The target was a cyclic nucleotide-binding protein from Actinomycetes, or possibly one domain of it.

Target sequence: MPGQQHRRAGQLPTQPSEVLFILKKGRVRVFRVSADGRALTTAIISPGTIFGEMVLLGQRMYDTYAEALDDTMVCVMSRADVQRFLLADARIAARITAILGRRPADLEQRLSGSVFKTVAQRIATTLTTLTSAQPPAGPLRPVGRHPQIALTHEQLAVLAGTPRETCTKVLRDYADHGLLRLARGRTTVLDPERLRDAAG

Starting binder sequence: DDEDDRIKLKGKAVIPFKDDGRTQLISKDKDKEYIFDIDSDARLIPASPEAEEAFGASIKIPNYEIRKDKDGTLYLRIVKRR

Co-folded model of the target and the binder:
């Protein structure tokens, strides 16, 4: 095999590089780029989680990119490294399995909502889900009795699968009918029962 | 030490996921573009003229981190394995 010692950058490899990224510090934006050059953010990766698993699982992610947003630290693991980690510590295996298992369920819920629910129903579902997952009211939040969601309208729109302007219009309509109270970067749920009814 | 183990990759660092499952690290600053392939052993392989000039065309970099300084400058840090 004497010719391989002179390989240069740009030589095309014959096999995929099946690696996994671990985000230790900072945040990573995962996005796709359309044919017309528009970027769509599909996820914001938090510290303590992983990304890039799609290649390791044999999936293809056309036009998908990962970009560091702030002060970050990323470690890269080979297939062999992943196997060693999984065999060395069942807690790591359980955590990775939970992360990977949640992603298909989240995508299936978004797809189901886009097919069977109106935009207003999807926004109500999103708010209801976020309220149910909210930490208990306590020392970290004001003593108010109503659940609060600390997300912008843009972030809520992404989760509900609708343009921001449409999301804002629906949120204002819910506020006008007494279901919500809107503030900059914060939405307070005033009537959870009526919100659940609106979710369908 | 820190200066010997640290190579600044100015500009924005991006990791594209290619159609064939290949992964790269790309850092672009003004007219310079540092591209590295990431092989199946998680090693960086210089894949652009700028990266080849800085690291050598046939070198493989086994341990590294992508870091961001206080001033927003991105850099590649060579890290020893534990």
């Amino acid at each position: 095999m004497p010719g391989q010692q002179h390989r240069r950058a740009g030589q095309l490899p014959t096999q995929p590089s099946e690696v996994l990224f671990i985000l230790k510090k900072g945040r990573v934006r995962v996005f796709r780029v359309s044919a017309d050059g528009r970027a769509l953010t599909t996820a914001i990766i938090s510290p303590g989680t992983i990304f890039g698993e799609m290649v390791l699982l044999g999936q293809r992610m056309y036009d998908t990119y990962a970009e560091a947003l702030d002060d970050t630290m990323v470690c890269v693991m080979s297939r062999a490294d992943v196997q060693r980690f999984l065999l060395a510590d069942a807690r790591i295996a359980a955590r990775i399995t939970a992360i990977l298992g949640r992603r298909p369920a989240d995508l299936e819920q978004r797809l189901s909502g886009s097919v069977f629910k109106t935009v207003a129903q999807r926004i109500a579902t999103t708010l209801t889900t976020l309220t149910s997952a909210q930490p208990p009211a306590g020392p970290l939040r004001p003593v108010g009795r109503h659940p609060q969601i600390a997300l912008t309208h843009e972030q809520l729109a992404v989760l509900a699968g609708t343009p921001r302007e449409t999301c804002t219009k629906v949120l204002r309509d819910y506020a006008d009918h007494g279901l919500l109270r809107l503030a900059r970067g914060r939405t307070t749920v005033l009537d959870p029962e009526r919100l659940r009814d609106a979710a369908g | 030490d820190d200066e010997d183990d640290r190579i600044k990759l100015k500009g924005k660092a991006v990791i594209p996921f290619k159609d064939d499952g290949r992964t790269q690290l790309i850092s672009k600053d003004k007219d310079k573009e540092y591209i590295f392939d990431i092989d199946s052993d998680a090693r960086l392989i210089p894949a652009s003229p700028e990266a080849e000039e800085a690291f050598g065309a046939s070198i493989k970099i086994p341990n590294y981190e992508i870091r961001k300084d206080k001033d927003g400058t991105l850099y590649l840090r060579i890290v020893k394995r534990r």

All structures and effects on binding were computed, not measured, and reflect how a structure prediction model judged the interface.

The first variant had tyrosine in place of the binder's Phe17 and glutamine in place of Arg67, and predicted binding was about the same. Neither it nor the starting design could be placed reliably on the target, so there were no contacts to compare. The starting design remained the reference, the design on which new substitutions were made and judged.

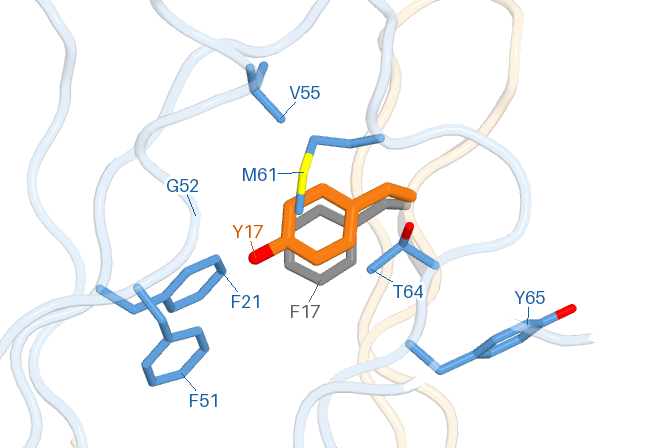
Tyrosine (orange) in place of Phe17 (gray), with target residues in blue, including Phe21, Phe51 and Thr64. Throughout, dashed lines are the polar contacts of just the one model drawn; the description keeps to bonds found in a majority of the models.

Phenylalanine in place of Tyr64 gave a better predicted binder, which became the reference. The binder now took up a well-defined position, with Phe64, on its sixth strand, resting against the target's Phe21, Val74 and Val76 and forming a backbone hydrogen bond with Val74. The substitution removed only a hydroxyl, which had probably been costly to bury among these nonpolar side chains.

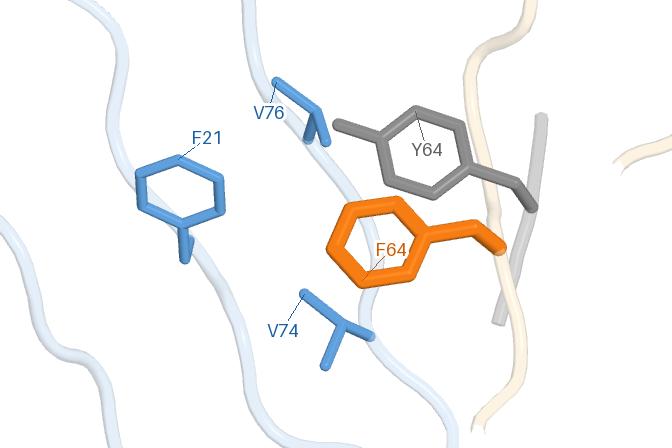
Phenylalanine in place of Tyr64, with the old binder overlaid on the new pose, beside target Phe21, Val74 and Val76.

With histidine in place of Phe17 and aspartate in place of Lys68, predicted binding was far weaker, and the pair was dropped. In the reference, Phe17 on the second strand lay among target residues including Phe21, Phe51, Gly52 and Met54, and paired its backbone with that of Thr64. The backbone of Lys68 hydrogen-bonded to the target's Asp71. The variant had no dependable placement. A polar histidine may have suited the hydrophobic patch poorly, and aspartate may have repelled Asp71, but the two effects could not be separated.

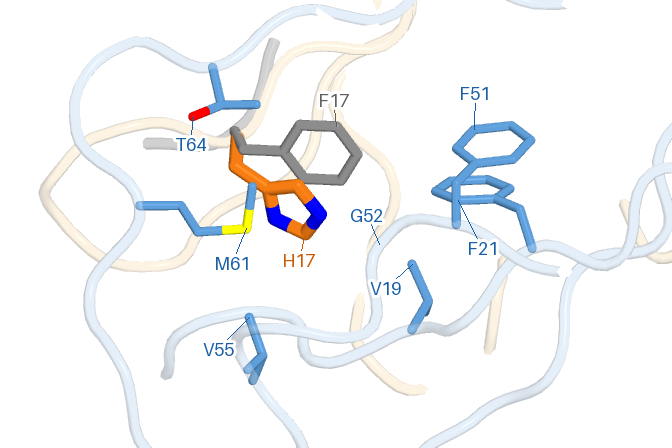
Histidine in place of Phe17, with target residues including Phe21, Phe51 and Thr64.

Histidine in place of Phe64 made a poorer predicted binder and was also discarded. Where phenylalanine had nestled against the target's Phe21, Val74 and Val76, histidine left the binder's position uncertain. Since tyrosine had done likewise, this site appeared to prefer a ring without polar groups.

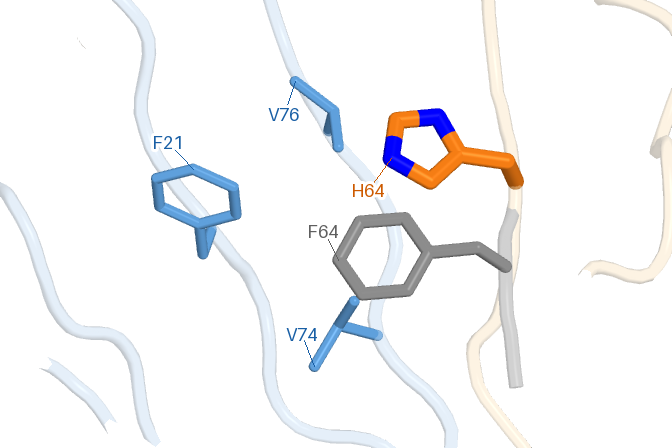
Histidine in place of Phe64, with target Phe21, Val74 and Val76.

Leucine in place of Ala13 left the modelled interaction essentially unchanged. On the second strand, alanine had only grazed the target's Ala66, Glu67 and Ala68. Leucine formed a backbone hydrogen bond with Ala68, but its larger side chain added no packing, and the binder's Leu74 lost touch with target Asp70. Alanine was kept.

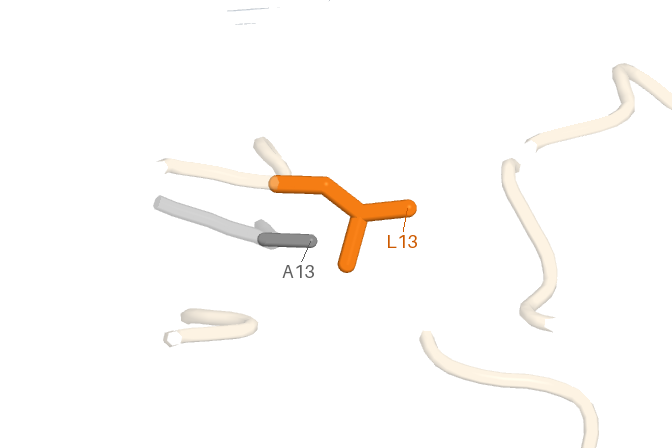
Leucine in place of Ala13, with no target residue near enough to show.

Predicted binding was also similar with histidine in place of Arg22, on the third strand. Arginine had brushed the target's loop at Leu12 and from Gln15 to Ser17, whereas histidine leaned on Pro13 in that loop. The binder's Phe17 meanwhile lost contact with target Tyr65. The reference stayed as it was.

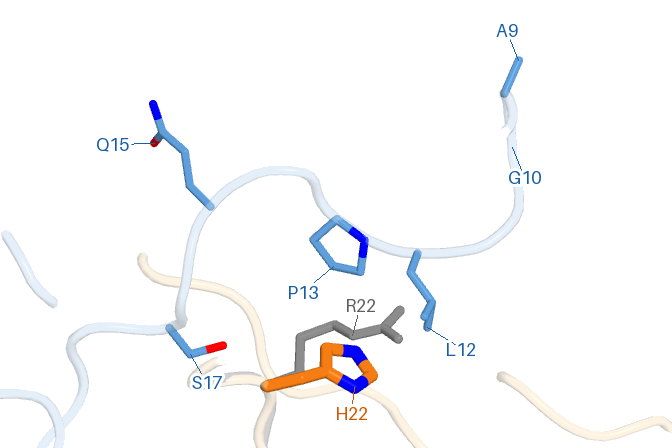
Histidine in place of Arg22, with target residues including Leu12, Pro13 and Gln15.

With lysine in place of Pro16, the modelled interaction got stronger, and this variant became the reference. Proline had touched the target's Tyr65; lysine kept that contact and added a salt bridge to target Asp63. Elsewhere in the binder, the Asp19 backbone gained a hydrogen bond to the same aspartate and Ser40 bonded to the target's backbone at Pro16 and Glu18, although Phe17 drew away from target Met61, Tyr65 and Ala66. The charge pair plausibly helped, as may the removal of proline, which fits poorly in strands.

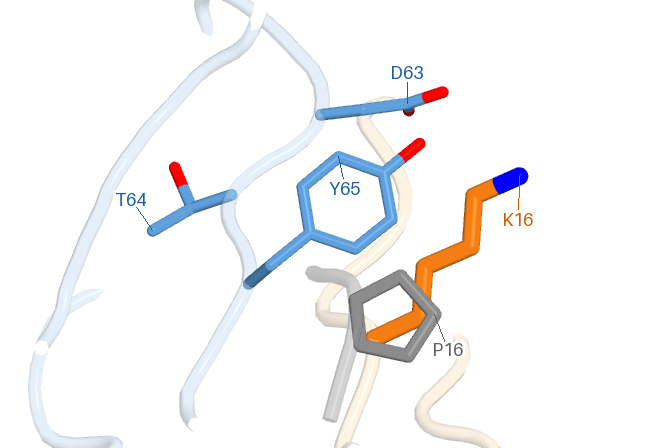
Lysine in place of the binder's Pro16, with target Asp63, Thr64 and Tyr65.

Aspartate in place of the binder's Asn63 made little difference to predicted binding and was not kept. Both side chains lay against the target's Cys75, and the new charge found no partner. A hydrogen bond from the binder's Ile66 backbone to target Thr72 was lost.

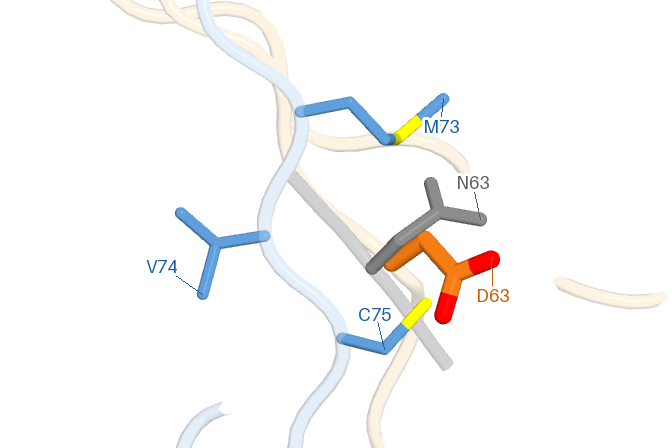
Aspartate in place of Asn63, with target Met73, Val74 and Cys75.

Glutamate in place of Pro62, together with tyrosine in place of Asn63, produced a better predicted binder, and both were carried forward. Position 62 kept its backbone hydrogen bond with the target's Val76, while tyrosine covered target Met73 as well as Cys75. The binder's Ile38 also reached target Val19, and Arg67 formed a salt bridge with target Asp71, though a hydrogen bond from Ile66 to target Thr72 disappeared. A broad ring may have suited the sulfur-bearing side chains, and losing proline may have eased the sixth strand, but neither substitution was tested alone.

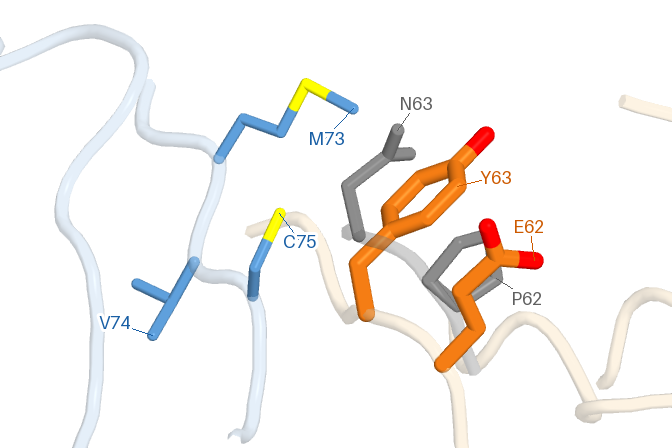
Tyrosine in place of Asn63 and glutamate in place of Pro62, with target Met73, Val74 and Cys75.

The modelled interaction held steady with valine in place of Ile66. The shorter residue still met the target's Ala68 and paired with the backbone of its Thr72. The salt bridge from Arg67 to target Asp71 vanished at no evident cost. Isoleucine stayed.

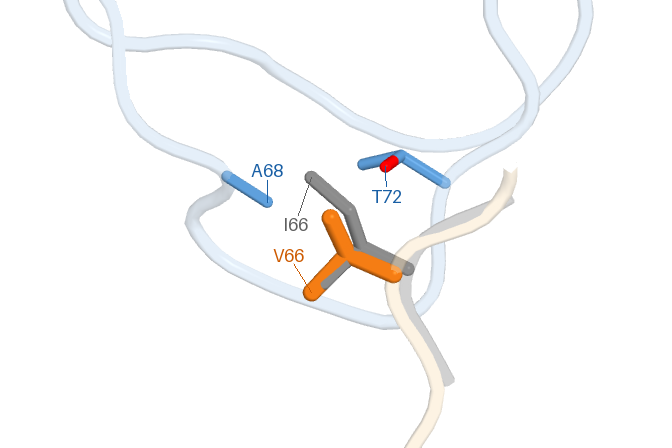
Valine in place of Ile66, with target Ala68 and Thr72.

Glutamate in place of Val14 was neither a better nor a poorer predicted binder, and it was set aside. Valine had rested on the target's Tyr65 and Glu67, while glutamate only skimmed Tyr65 and Ala66, and the binder's Arg67 again lost its salt bridge. The contacts did not explain why these losses were tolerated.

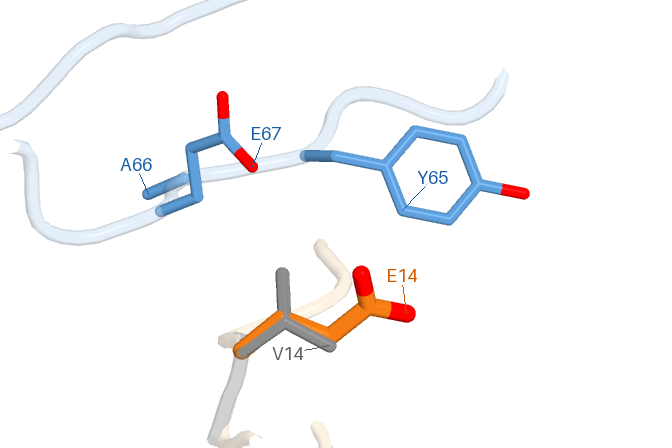
Glutamate in place of Val14, with target Tyr65, Ala66 and Glu67.

Serine in place of Asp20 scarcely altered predicted binding and was not adopted. This loop aspartate had made only glancing contact with the target's Arg60, and serine made no lasting contact, suggesting a peripheral position.

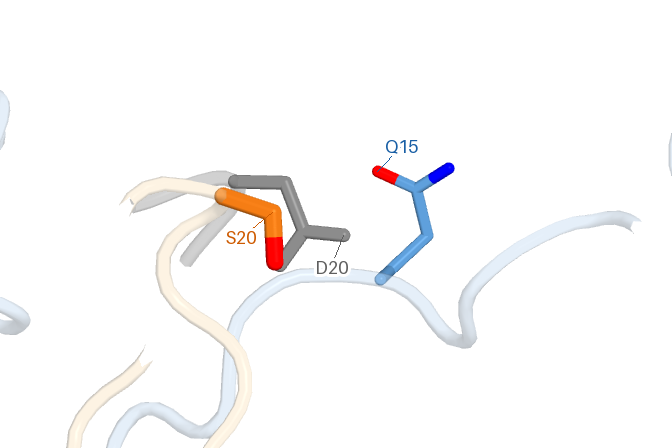
Serine in place of Asp20, with target Gln15.

With leucine in place of Val14, the modelled interaction was much as before, so valine remained. Leucine kept the contacts with the target's Tyr65 and Glu67 and extended to its Phe31. As neither more packing nor, with glutamate, less packing mattered, this side chain seemed to contribute little.

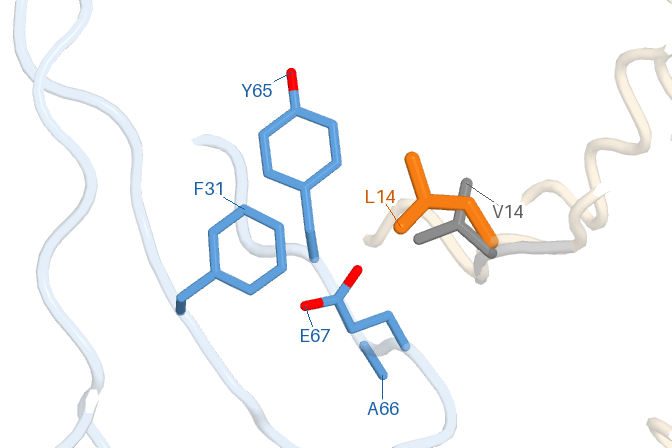
Leucine in place of Val14, with target Phe31, Tyr65, Ala66 and Glu67.

Arginine in place of Lys12 gave a comparable predicted binder, and lysine was retained. Each formed a salt bridge from the second strand to the target's Glu67, so either positive group apparently served.

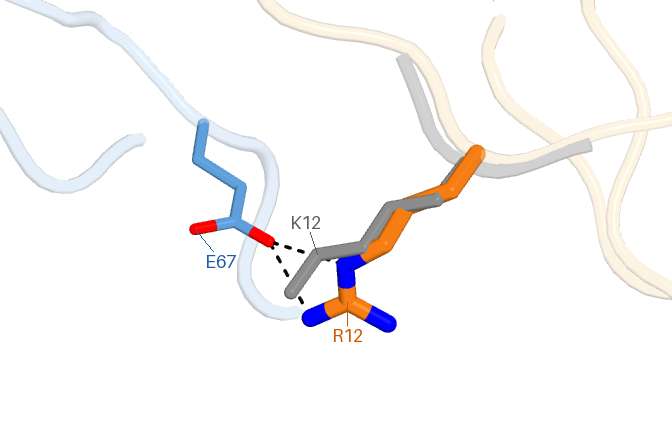
Arginine in place of Lys12, with target Glu67.

Predicted binding stayed level with isoleucine in place of Glu62, leaving the reference unchanged. The backbone hydrogen bond with the target's Val76 persisted, as it had with proline and glutamate, which suggested that this position acted mainly through its main chain. A salt bridge between the binder's Arg81 and target Asp81 was lost.

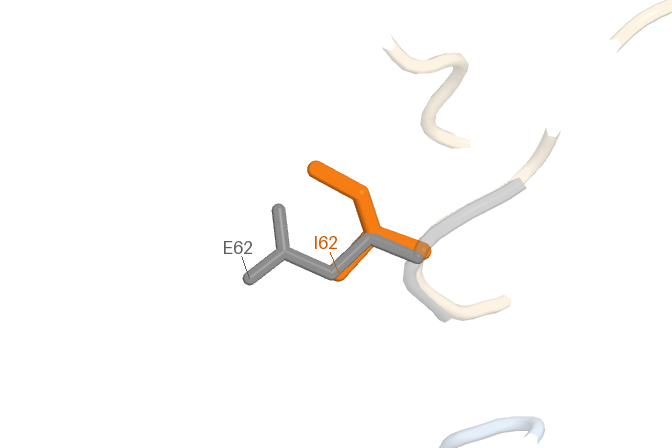
Isoleucine in place of Glu62, with no target residue near enough to show.

Tryptophan in place of Tyr63, combined with asparagine in place of Arg67, left the modelled interaction about as strong, and neither was kept. Tryptophan spanned the target's Met73 and Cys75 as tyrosine had. Asparagine still touched target Asp71 but could not form a salt bridge. Both substitutions may have been neutral, or their effects may have cancelled.

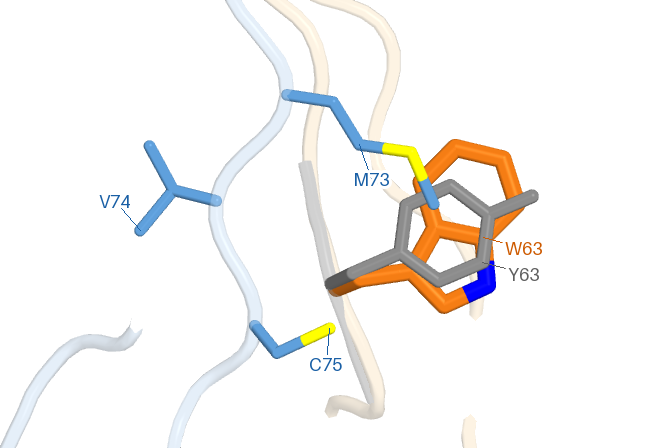
Tryptophan in place of Tyr63, with target Met73, Val74 and Cys75.

The best design overall had lysine in place of Pro16, glutamate in place of Pro62, tyrosine in place of Asn63 and phenylalanine in place of Tyr64. It was a far better predicted binder than the starting design, with a confidently modelled interface.

Final binder sequence: DDEDDRIKLKGKAVIKFKDDGRTQLISKDKDKEYIFDIDSDARLIPASPEAEEAFGASIKIEYFEIRKDKDGTLYLRIVKRR

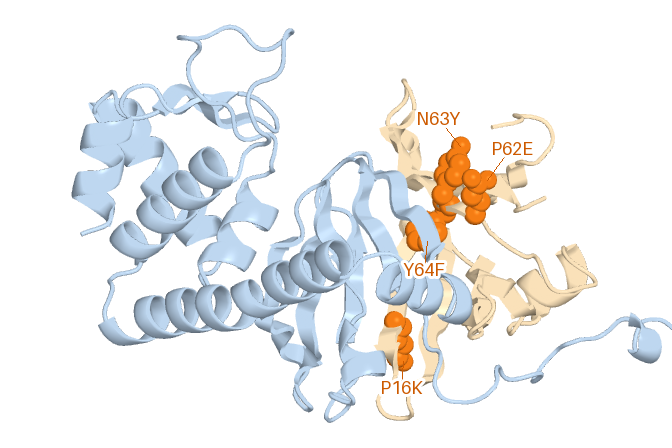
The whole final complex, with the target in pale blue, the binder in pale orange and side chains that differ from the start as orange spheres.

The predictions favored a binder whose second strand formed backbone hydrogen bonds with the target's Thr64 and Ala66, and whose sixth did so with Thr72, Val74 and Val76. Each strand brought a nonpolar ring to the hydrophobic surface around target Phe21: Phe17 toward Phe51 and Met54, and Phe64 toward Val74 and Val76, supported by the binder's Ile15 and Ile38. Around this core, they favored lysine at binder position 16, facing target Asp63, and an aromatic residue at 63, over target Met73 and Cys75, together with glutamate or isoleucine at 62. Binder positions 12, 13, 14, 20, 22, 66 and 67 tolerated the substitutions tried without predicted gain. The choices to avoid were a polar ring at 64 and the combination of histidine at 17 with aspartate at 68.